# Shaping a minibinder against a Poribacteria protein

An isoleucine sits on a strand of the gamma-butyrobetaine hydroxylase-like N-terminal domain-containing protein from Poribacteria bacterium, offering a greasy foothold in a site rich in charged and polar side chains. A 93-residue minibinder was modelled against this site and then altered by a swap or two at a time.

Target sequence: MNEYQPVEIRRLSNSLFIQWKDGIESECTYRILRQNCPCARCDALRIEKNPLQILPSEEYWEELQIVNIQKVGKYAIRIQWSDGHKTGIYTYDFLRELIEL

Starting binder: SVRIRVNLRVLGKDLPLDFEAESKDEVATEFLFEFHKAAEENGLDIDNAKIKNGNPIEIIATLDSGERYRITILFLDLKKFSADDIEITIEPQ

Computed backbone of the complex, before any changes:
Amino acid sequence: MNEYQPVEIRRLSNSLFIQWKDGIESECTYRILRQNCPCARCDALRIEKNPLQILPSEEYWEELQIVNIQKVGKYAIRIQWSDGHKTGIYTYDFLRELIEL
Amino acid sequence: SVRIRVNLRVLGKDLPLDFEAESKDEVATEFLFEFHKAAEENGLDIDNAKIKNGNPIEIIATLDSGERYRITILFLDLKKFSADDIEITIEPQ
Repeated sequence: MNEYQPVEIRRLSNSLFIQWKDGIESECTYRILRQNCPCARCDALRIEKNPLQILPSEEYWEELQIVNIQKVGKYAIRIQWSDGHKTGIYTYDFLRELIEL
Repeated sequence: SVRIRVNLRVLGKDLPLDFEAESKDEVATEFLFEFHKAAEENGLDIDNAKIKNGNPIEIIATLDSGERYRITILFLDLKKFSADDIEITIEPQ
């Protein structure tokens, strides 16, 4: 059993709110969640270090939403994004570490 | 999309998986969703999994018994997306 278990996960206007079993509350912006998507393609893009990379506009980030959240086992969630991206599986440990940046 | 069928053996139990993925980028995600469903249906309790992207993609699953399994997803042909070019294996760790 991993150490961090959410008791509540809520979608806010621009962020994901998590109430953890240990009483801690976390909030992570959709921008941070999406930029740190752990799927294979997103990992590869981060590793490439392409200096000619075209960055999304501020409008893209302002409009980004979570369309759906599905549980994966008892340790993770799958997030489907409004931009069509749906390959990210975020472990609760990963989510907890993102908020402690 | 590509339909993938594989049987994984975990703690002496057969976990037959049958799923579809629309691209190589989706294979690990769809695999994990179906793997957990099959594990639950067979009374296996997966405590955690860690995913290491690449080729092969490595997934280390830890059962609540403490047993660990290494699952690899290997793409044999980088240009084609076909079931014949995707190998999924599992080994105790």

All structures and outcomes here came from computation and interface scoring, with nothing measured in the lab. Each variant was built on the best design so far, called the reference, and compared with it.

## The binder's first helix and a nearby strand

T29A, in the binder's first helix, gave a better predicted binder and became the reference. Threonine had rested against target R78, T87 and I89, with a hydrogen bond to the T87 backbone. Alanine gave up that bond but kept R78 and I89, while binder E26 reached target K86 and binder I51 reached target I89. The smaller side chain may have let the surrounding surfaces settle together.

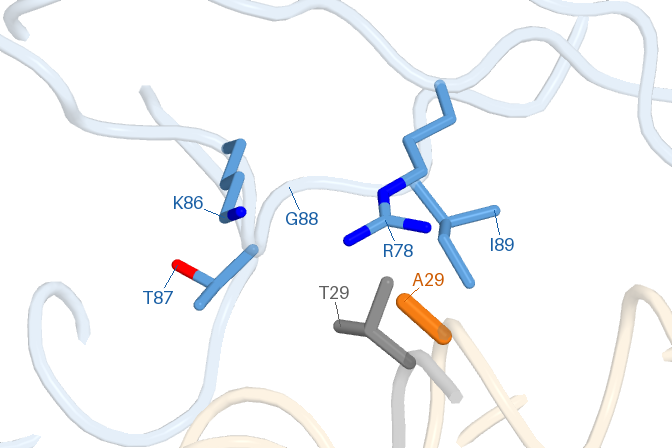
T29A, with the old side chain in gray, the new one in orange and target R78, K86, T87 and I89 in blue. Here and below, any dashes link polar atoms that lie close in one sampled model; the text goes by what most predictions agree on, which may be fewer bonds.

Combining A29G with E30L was far inferior by the score, and the binder could no longer be placed reliably. Glycine removed the methyl group facing target R78 and I89 and tends to loosen helices, while leucine could not replace E30's salt bridge to target R78. Either loss could have been responsible.

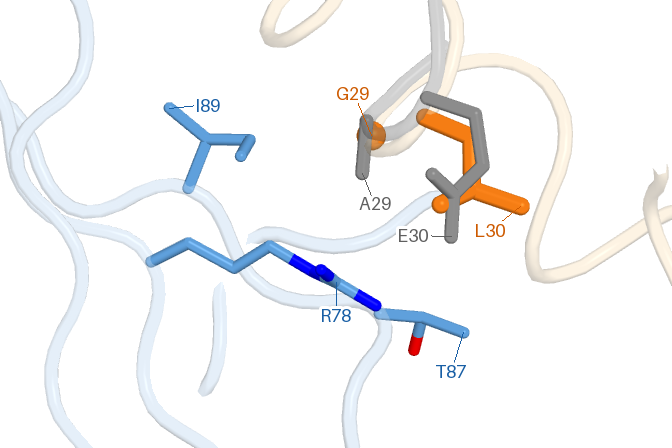
A29G and E30L beside target R78, T87 and I89.

With L32A, the modelled interaction got much weaker. Leucine had extended from the helix onto target I89, whereas alanine only grazed I89 and V72. Binder N53 also lost its hydrogen bond to target D43. Alanine was probably too short to cover this hydrophobic patch.

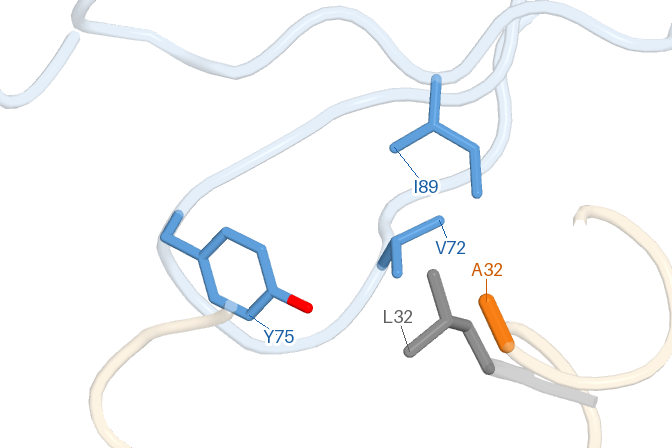
L32A with target V72, Y75 and I89.

D25V, earlier in the helix, made a much poorer predicted binder. Aspartate had lain against target R41, and valine touched C39 and T87 as well as R41. The wider contact apparently could not make up for removing a negative charge beside an arginine.

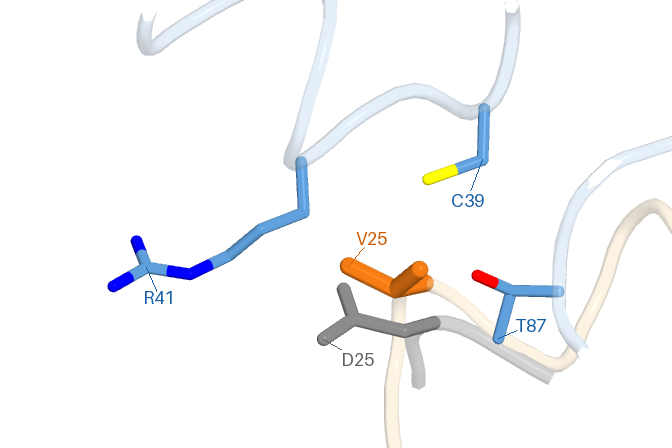
D25V near target C39, R41 and T87.

The I51G variant was predicted to bind far more weakly. This isoleucine, on the binder's third strand, had met target I89, and without it no dependable arrangement of the complex emerged. Glycine likely cost both hydrophobic contact and strand stability.

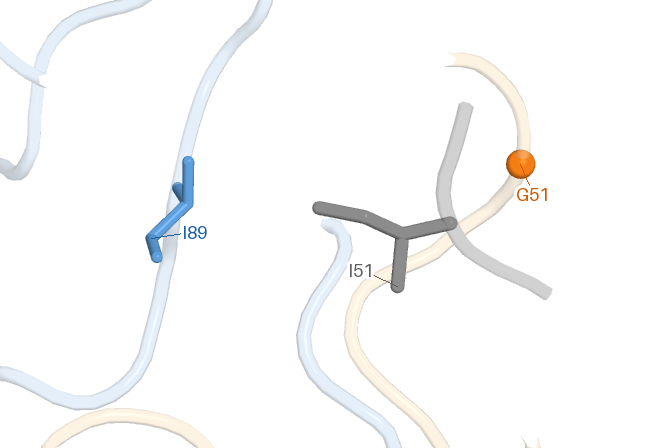
I51G opposite target I89.

## The middle of the helix and the loop at binder position 53

F33E left predicted binding about the same. Phenylalanine had leaned on target Q70, while glutamate turned to R78 and formed a salt bridge. This looked like an even trade, and the reference kept F33.

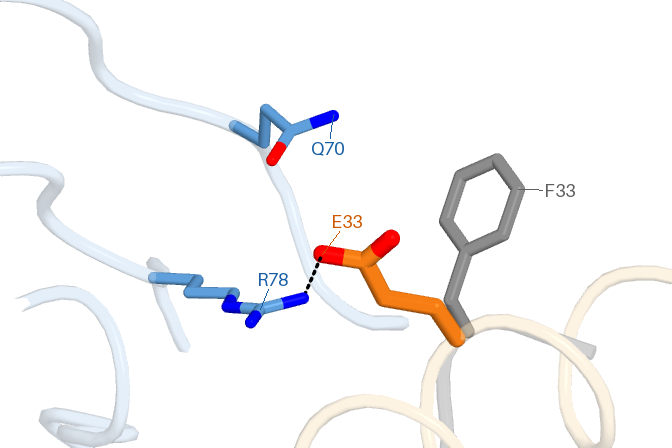
F33E with target Q70 and R78.

N53D, in a binder loop, greatly weakened the modelled interaction. Asparagine had hydrogen-bonded to target D43 and the backbone of P38 while touching A40. Aspartate kept only A40, plausibly because its side chain cannot donate hydrogen bonds and repels D43. Elsewhere, binder N48 and A49 gained contacts with target Y75, but binder D25 lost R41, and binder A29 lost R78 and I89.

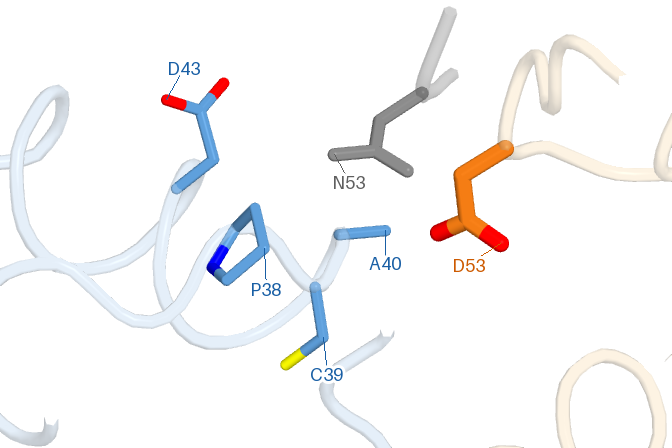
N53D beside target P38, A40 and D43.

A29Y proved far inferior by the score. Where alanine had fitted against target R78 and I89, tyrosine left the binder without a trustworthy placement. Its ring was probably too large for a spot where the helix runs close to the target.

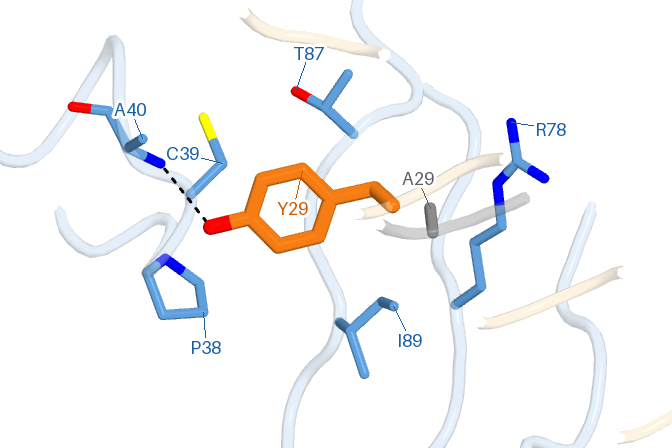
A29Y among target P38, A40, R78, T87 and I89.

F33M was predicted to bind much more tightly and joined T29A in the reference. Methionine retained phenylalanine's contact with target Q70 and added R78. Its flexible chain seemed able to span both, where phenylalanine and glutamate had each reached only one side.

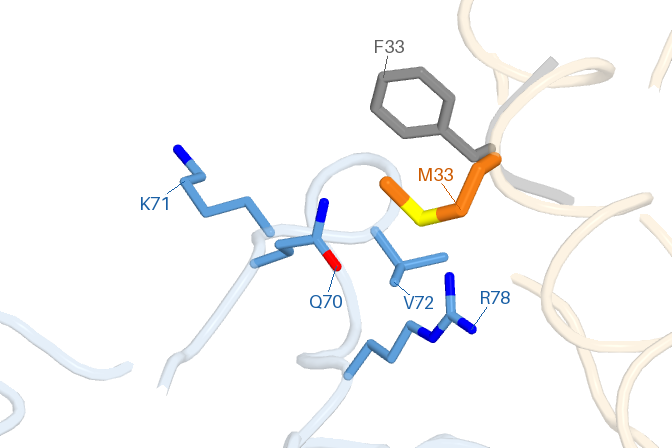
F33M with target Q70, V72 and R78.

Together, the loop swaps I46L and N53F produced a much poorer predicted binder, with no convincing docked structure. Binder I46 had only brushed target K74 and Y75, while N53 had made hydrogen bonds to target P38 and D43 that a phenyl ring cannot form. That makes N53F the likelier cause, though it was not tested alone.

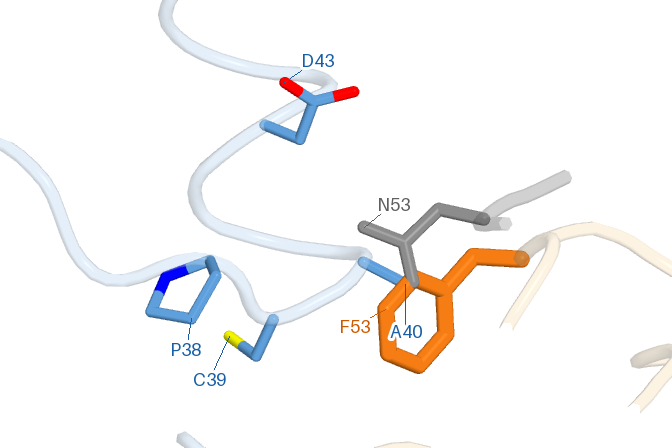
N53F near target P38, A40 and D43.

The modelled interaction also got much weaker with M33Y and N48G. Tyrosine touched target Q70 but lost R78, echoing the original phenylalanine. On the binder's third strand, N48 had skimmed target N2 and Y75, and glycine skimmed only Y75. Both the lost arginine contact and a more flexible strand may have contributed.

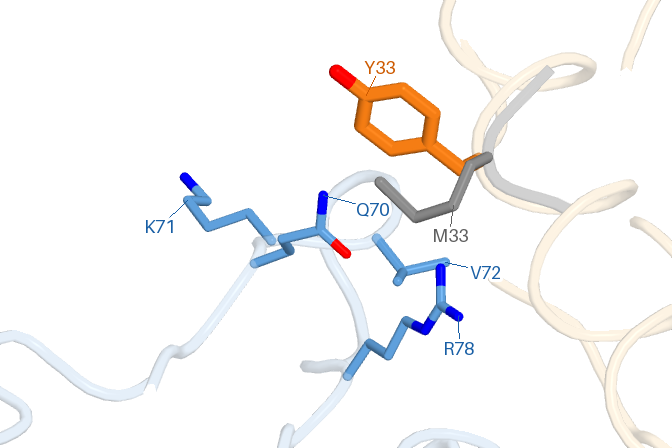
M33Y with target Q70, V72 and R78.

N53S was far inferior to the reference by the score. Serine stayed against target A40 but made neither of asparagine's hydrogen bonds to P38 and D43, perhaps because it fell short of them in this arrangement. A salt bridge between binder D47 and target K74 disappeared too.

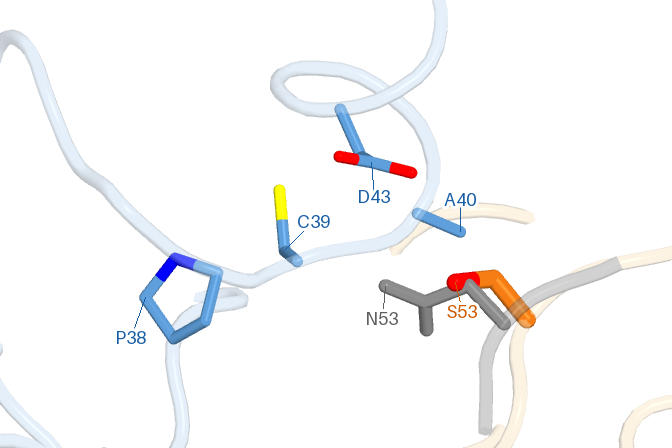
N53S beside target P38, A40 and D43.

Reversing a charge with E30R made predicted binding much weaker. Glutamate's salt bridge to target R78 gave way to a glancing encounter between arginines, which would be expected to repel. Binder E26 formed salt bridges with target R78 and K86 but left T87. Binder A29 also lost target R78, and binder H36 lost target V72.

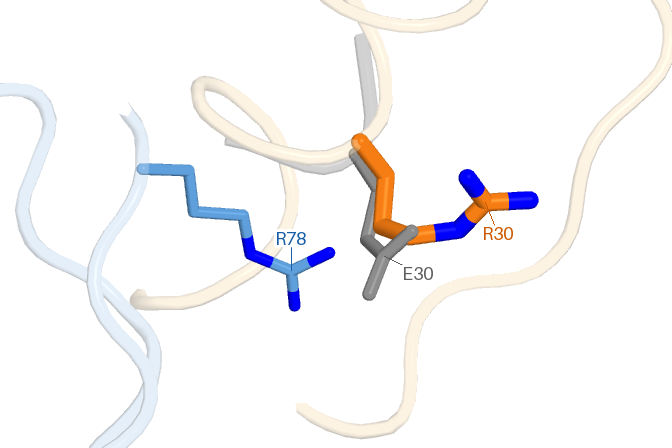
E30R opposite target R78.

Pairing H36T with N53S gave a better predicted binder, and both swaps entered the reference. On the helix, threonine kept histidine's contacts with target V72 and Y75, including the hydrogen bond to Y75, and let go of G73. Serine now nestled against target A40, D43 and A44, bonding to D43 through both side chain and backbone.

Binder M33 spread onto target V72 and I89, and binder I46 met target Y75. In exchange, binder A29 left R78 and I89, and binder D47 lost its bridge to K74. Since N53S alone had fared so poorly, the smaller residue at 36 may have allowed a shift that brought serine within reach of D43. H36T was never tried alone.

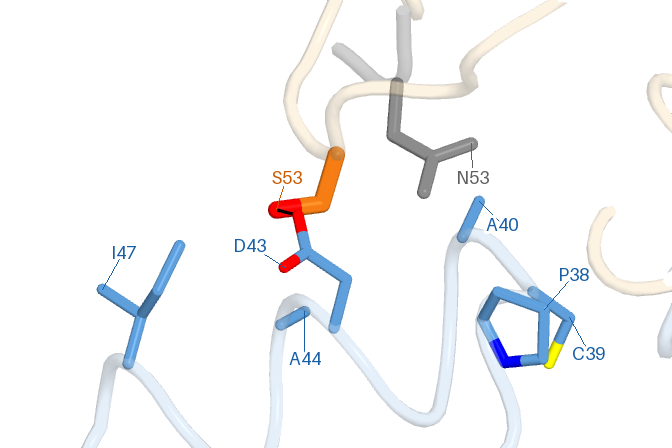
N53S with target P38, A40, D43, A44 and I47.

## The fourth strand and the helix face

I57V, on the binder's fourth strand, was about level by the score and was not kept. Both side chains touched target A40, so isoleucine's extra carbon appeared to add little.

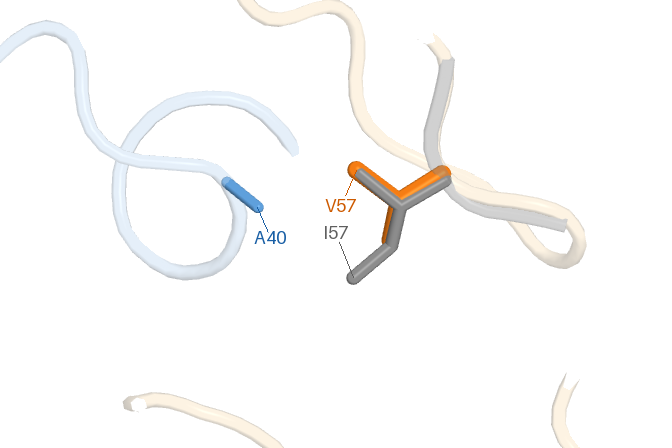
I57V next to target A40.

The L32F variant was predicted to bind more weakly. Phenylalanine still met target I89, but binder M33 lost its own contact with I89, and binder A49 lost target Y75. A new hydrogen bond from binder N48 to target D93 did not compensate. The rigid ring may have disturbed packing that leucine allowed.

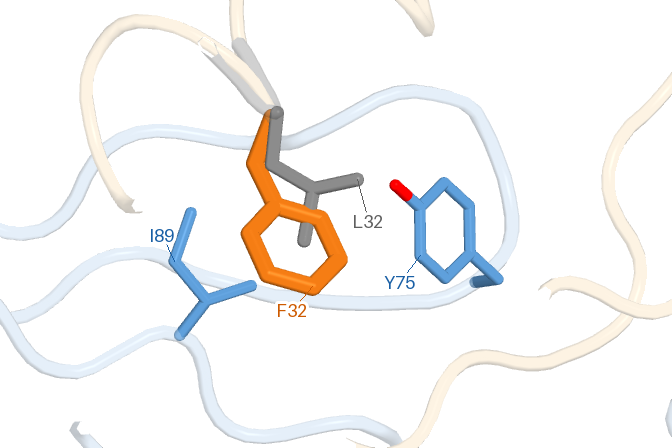
L32F with target Y75 and I89.

K37D with A61V made no real difference to the modelled interaction, and the reference stayed as it was. Neither position, on the helix and fourth strand respectively, had a lasting contact with the target before or after.

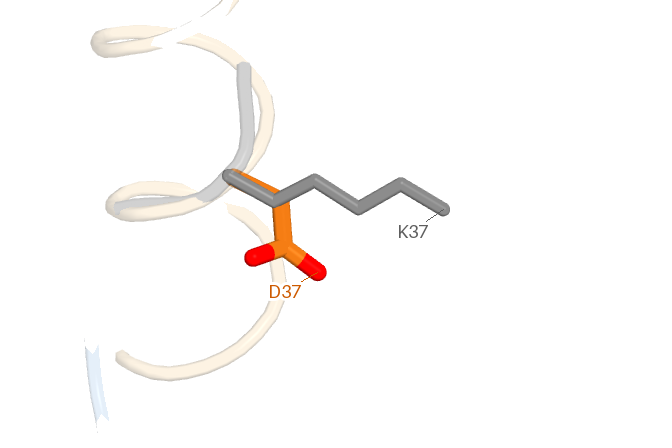
K37D, with no target residue near enough to be drawn.

## Polar contacts near target K86 and D93

Shortening a helix side chain with E26D gave a comparable predicted binder, which was not adopted. Glutamate had rested on target T87, whereas aspartate formed a salt bridge with K86, apparently a fair exchange.

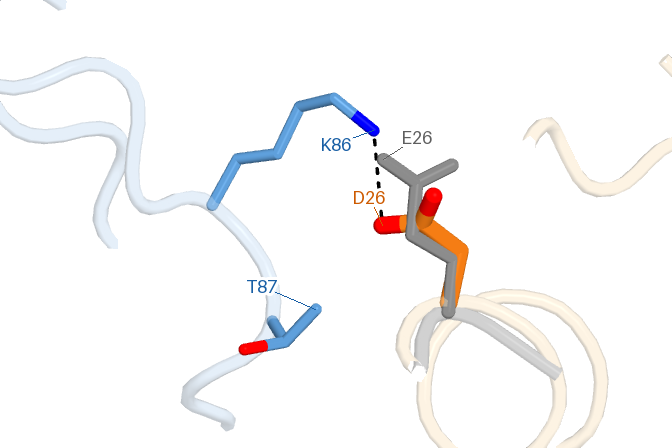
E26D beside target K86 and T87.

E26S with N48E was inferior by the score. Serine kept only a trace of glutamate's contact with target T87. Binder N48 had lightly touched target Y75, T91 and D93, and glutamate there put a negative charge near D93. Lost packing and repulsion were both plausible causes.

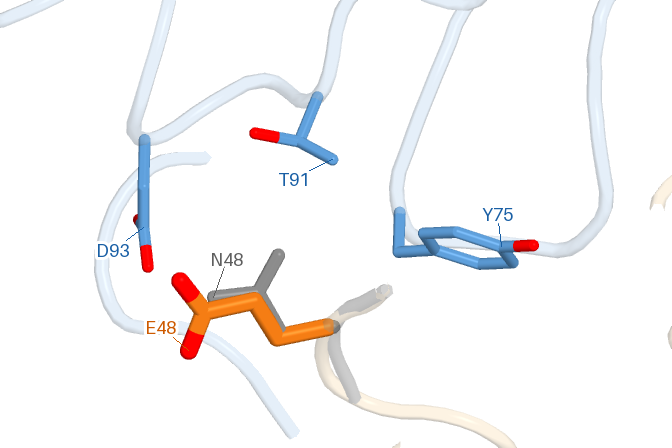
N48E near target Y75, T91 and D93.

## The whole interface

The best design carried T29A, F33M, H36T and N53S. It was predicted to bind far more tightly than the starting design, with a confidently modelled interface.

Final binder: SVRIRVNLRVLGKDLPLDFEAESKDEVAAEFLMEFTKAAEENGLDIDNAKIKSGNPIEIIATLDSGERYRITILFLDLKKFSADDIEITIEPQ

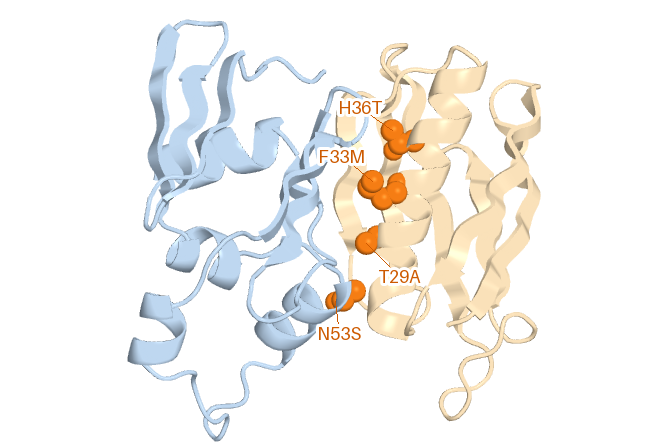
The final complex, with the target in pale blue, the binder in pale orange and the changed side chains as orange spheres.

The predictions favored a helix with carefully sized side chains over the target's strands. That meant a small alanine at binder position 29, leucine at 32 against target I89, and flexible methionine at 33 across target Q70, V72, R78 and I89. Isoleucine at 51 was worth keeping as well.

Around this core, they favored acidic binder residues facing the target's positive charges, especially D25 at R41 and E30 at R78. Binder E22 and D45 also bridged to target K86 and K74, though neither was varied. Position 53 did best when it could hydrogen-bond to target D43, either as asparagine or as serine accompanied by T36, which itself bonded to target Y75.

The predictions argued against tyrosine at 29, alanine or phenylalanine at 32, glycine at 51 and valine at 25. They also disfavored every variant that introduced a like charge beside target R78, D43 or D93.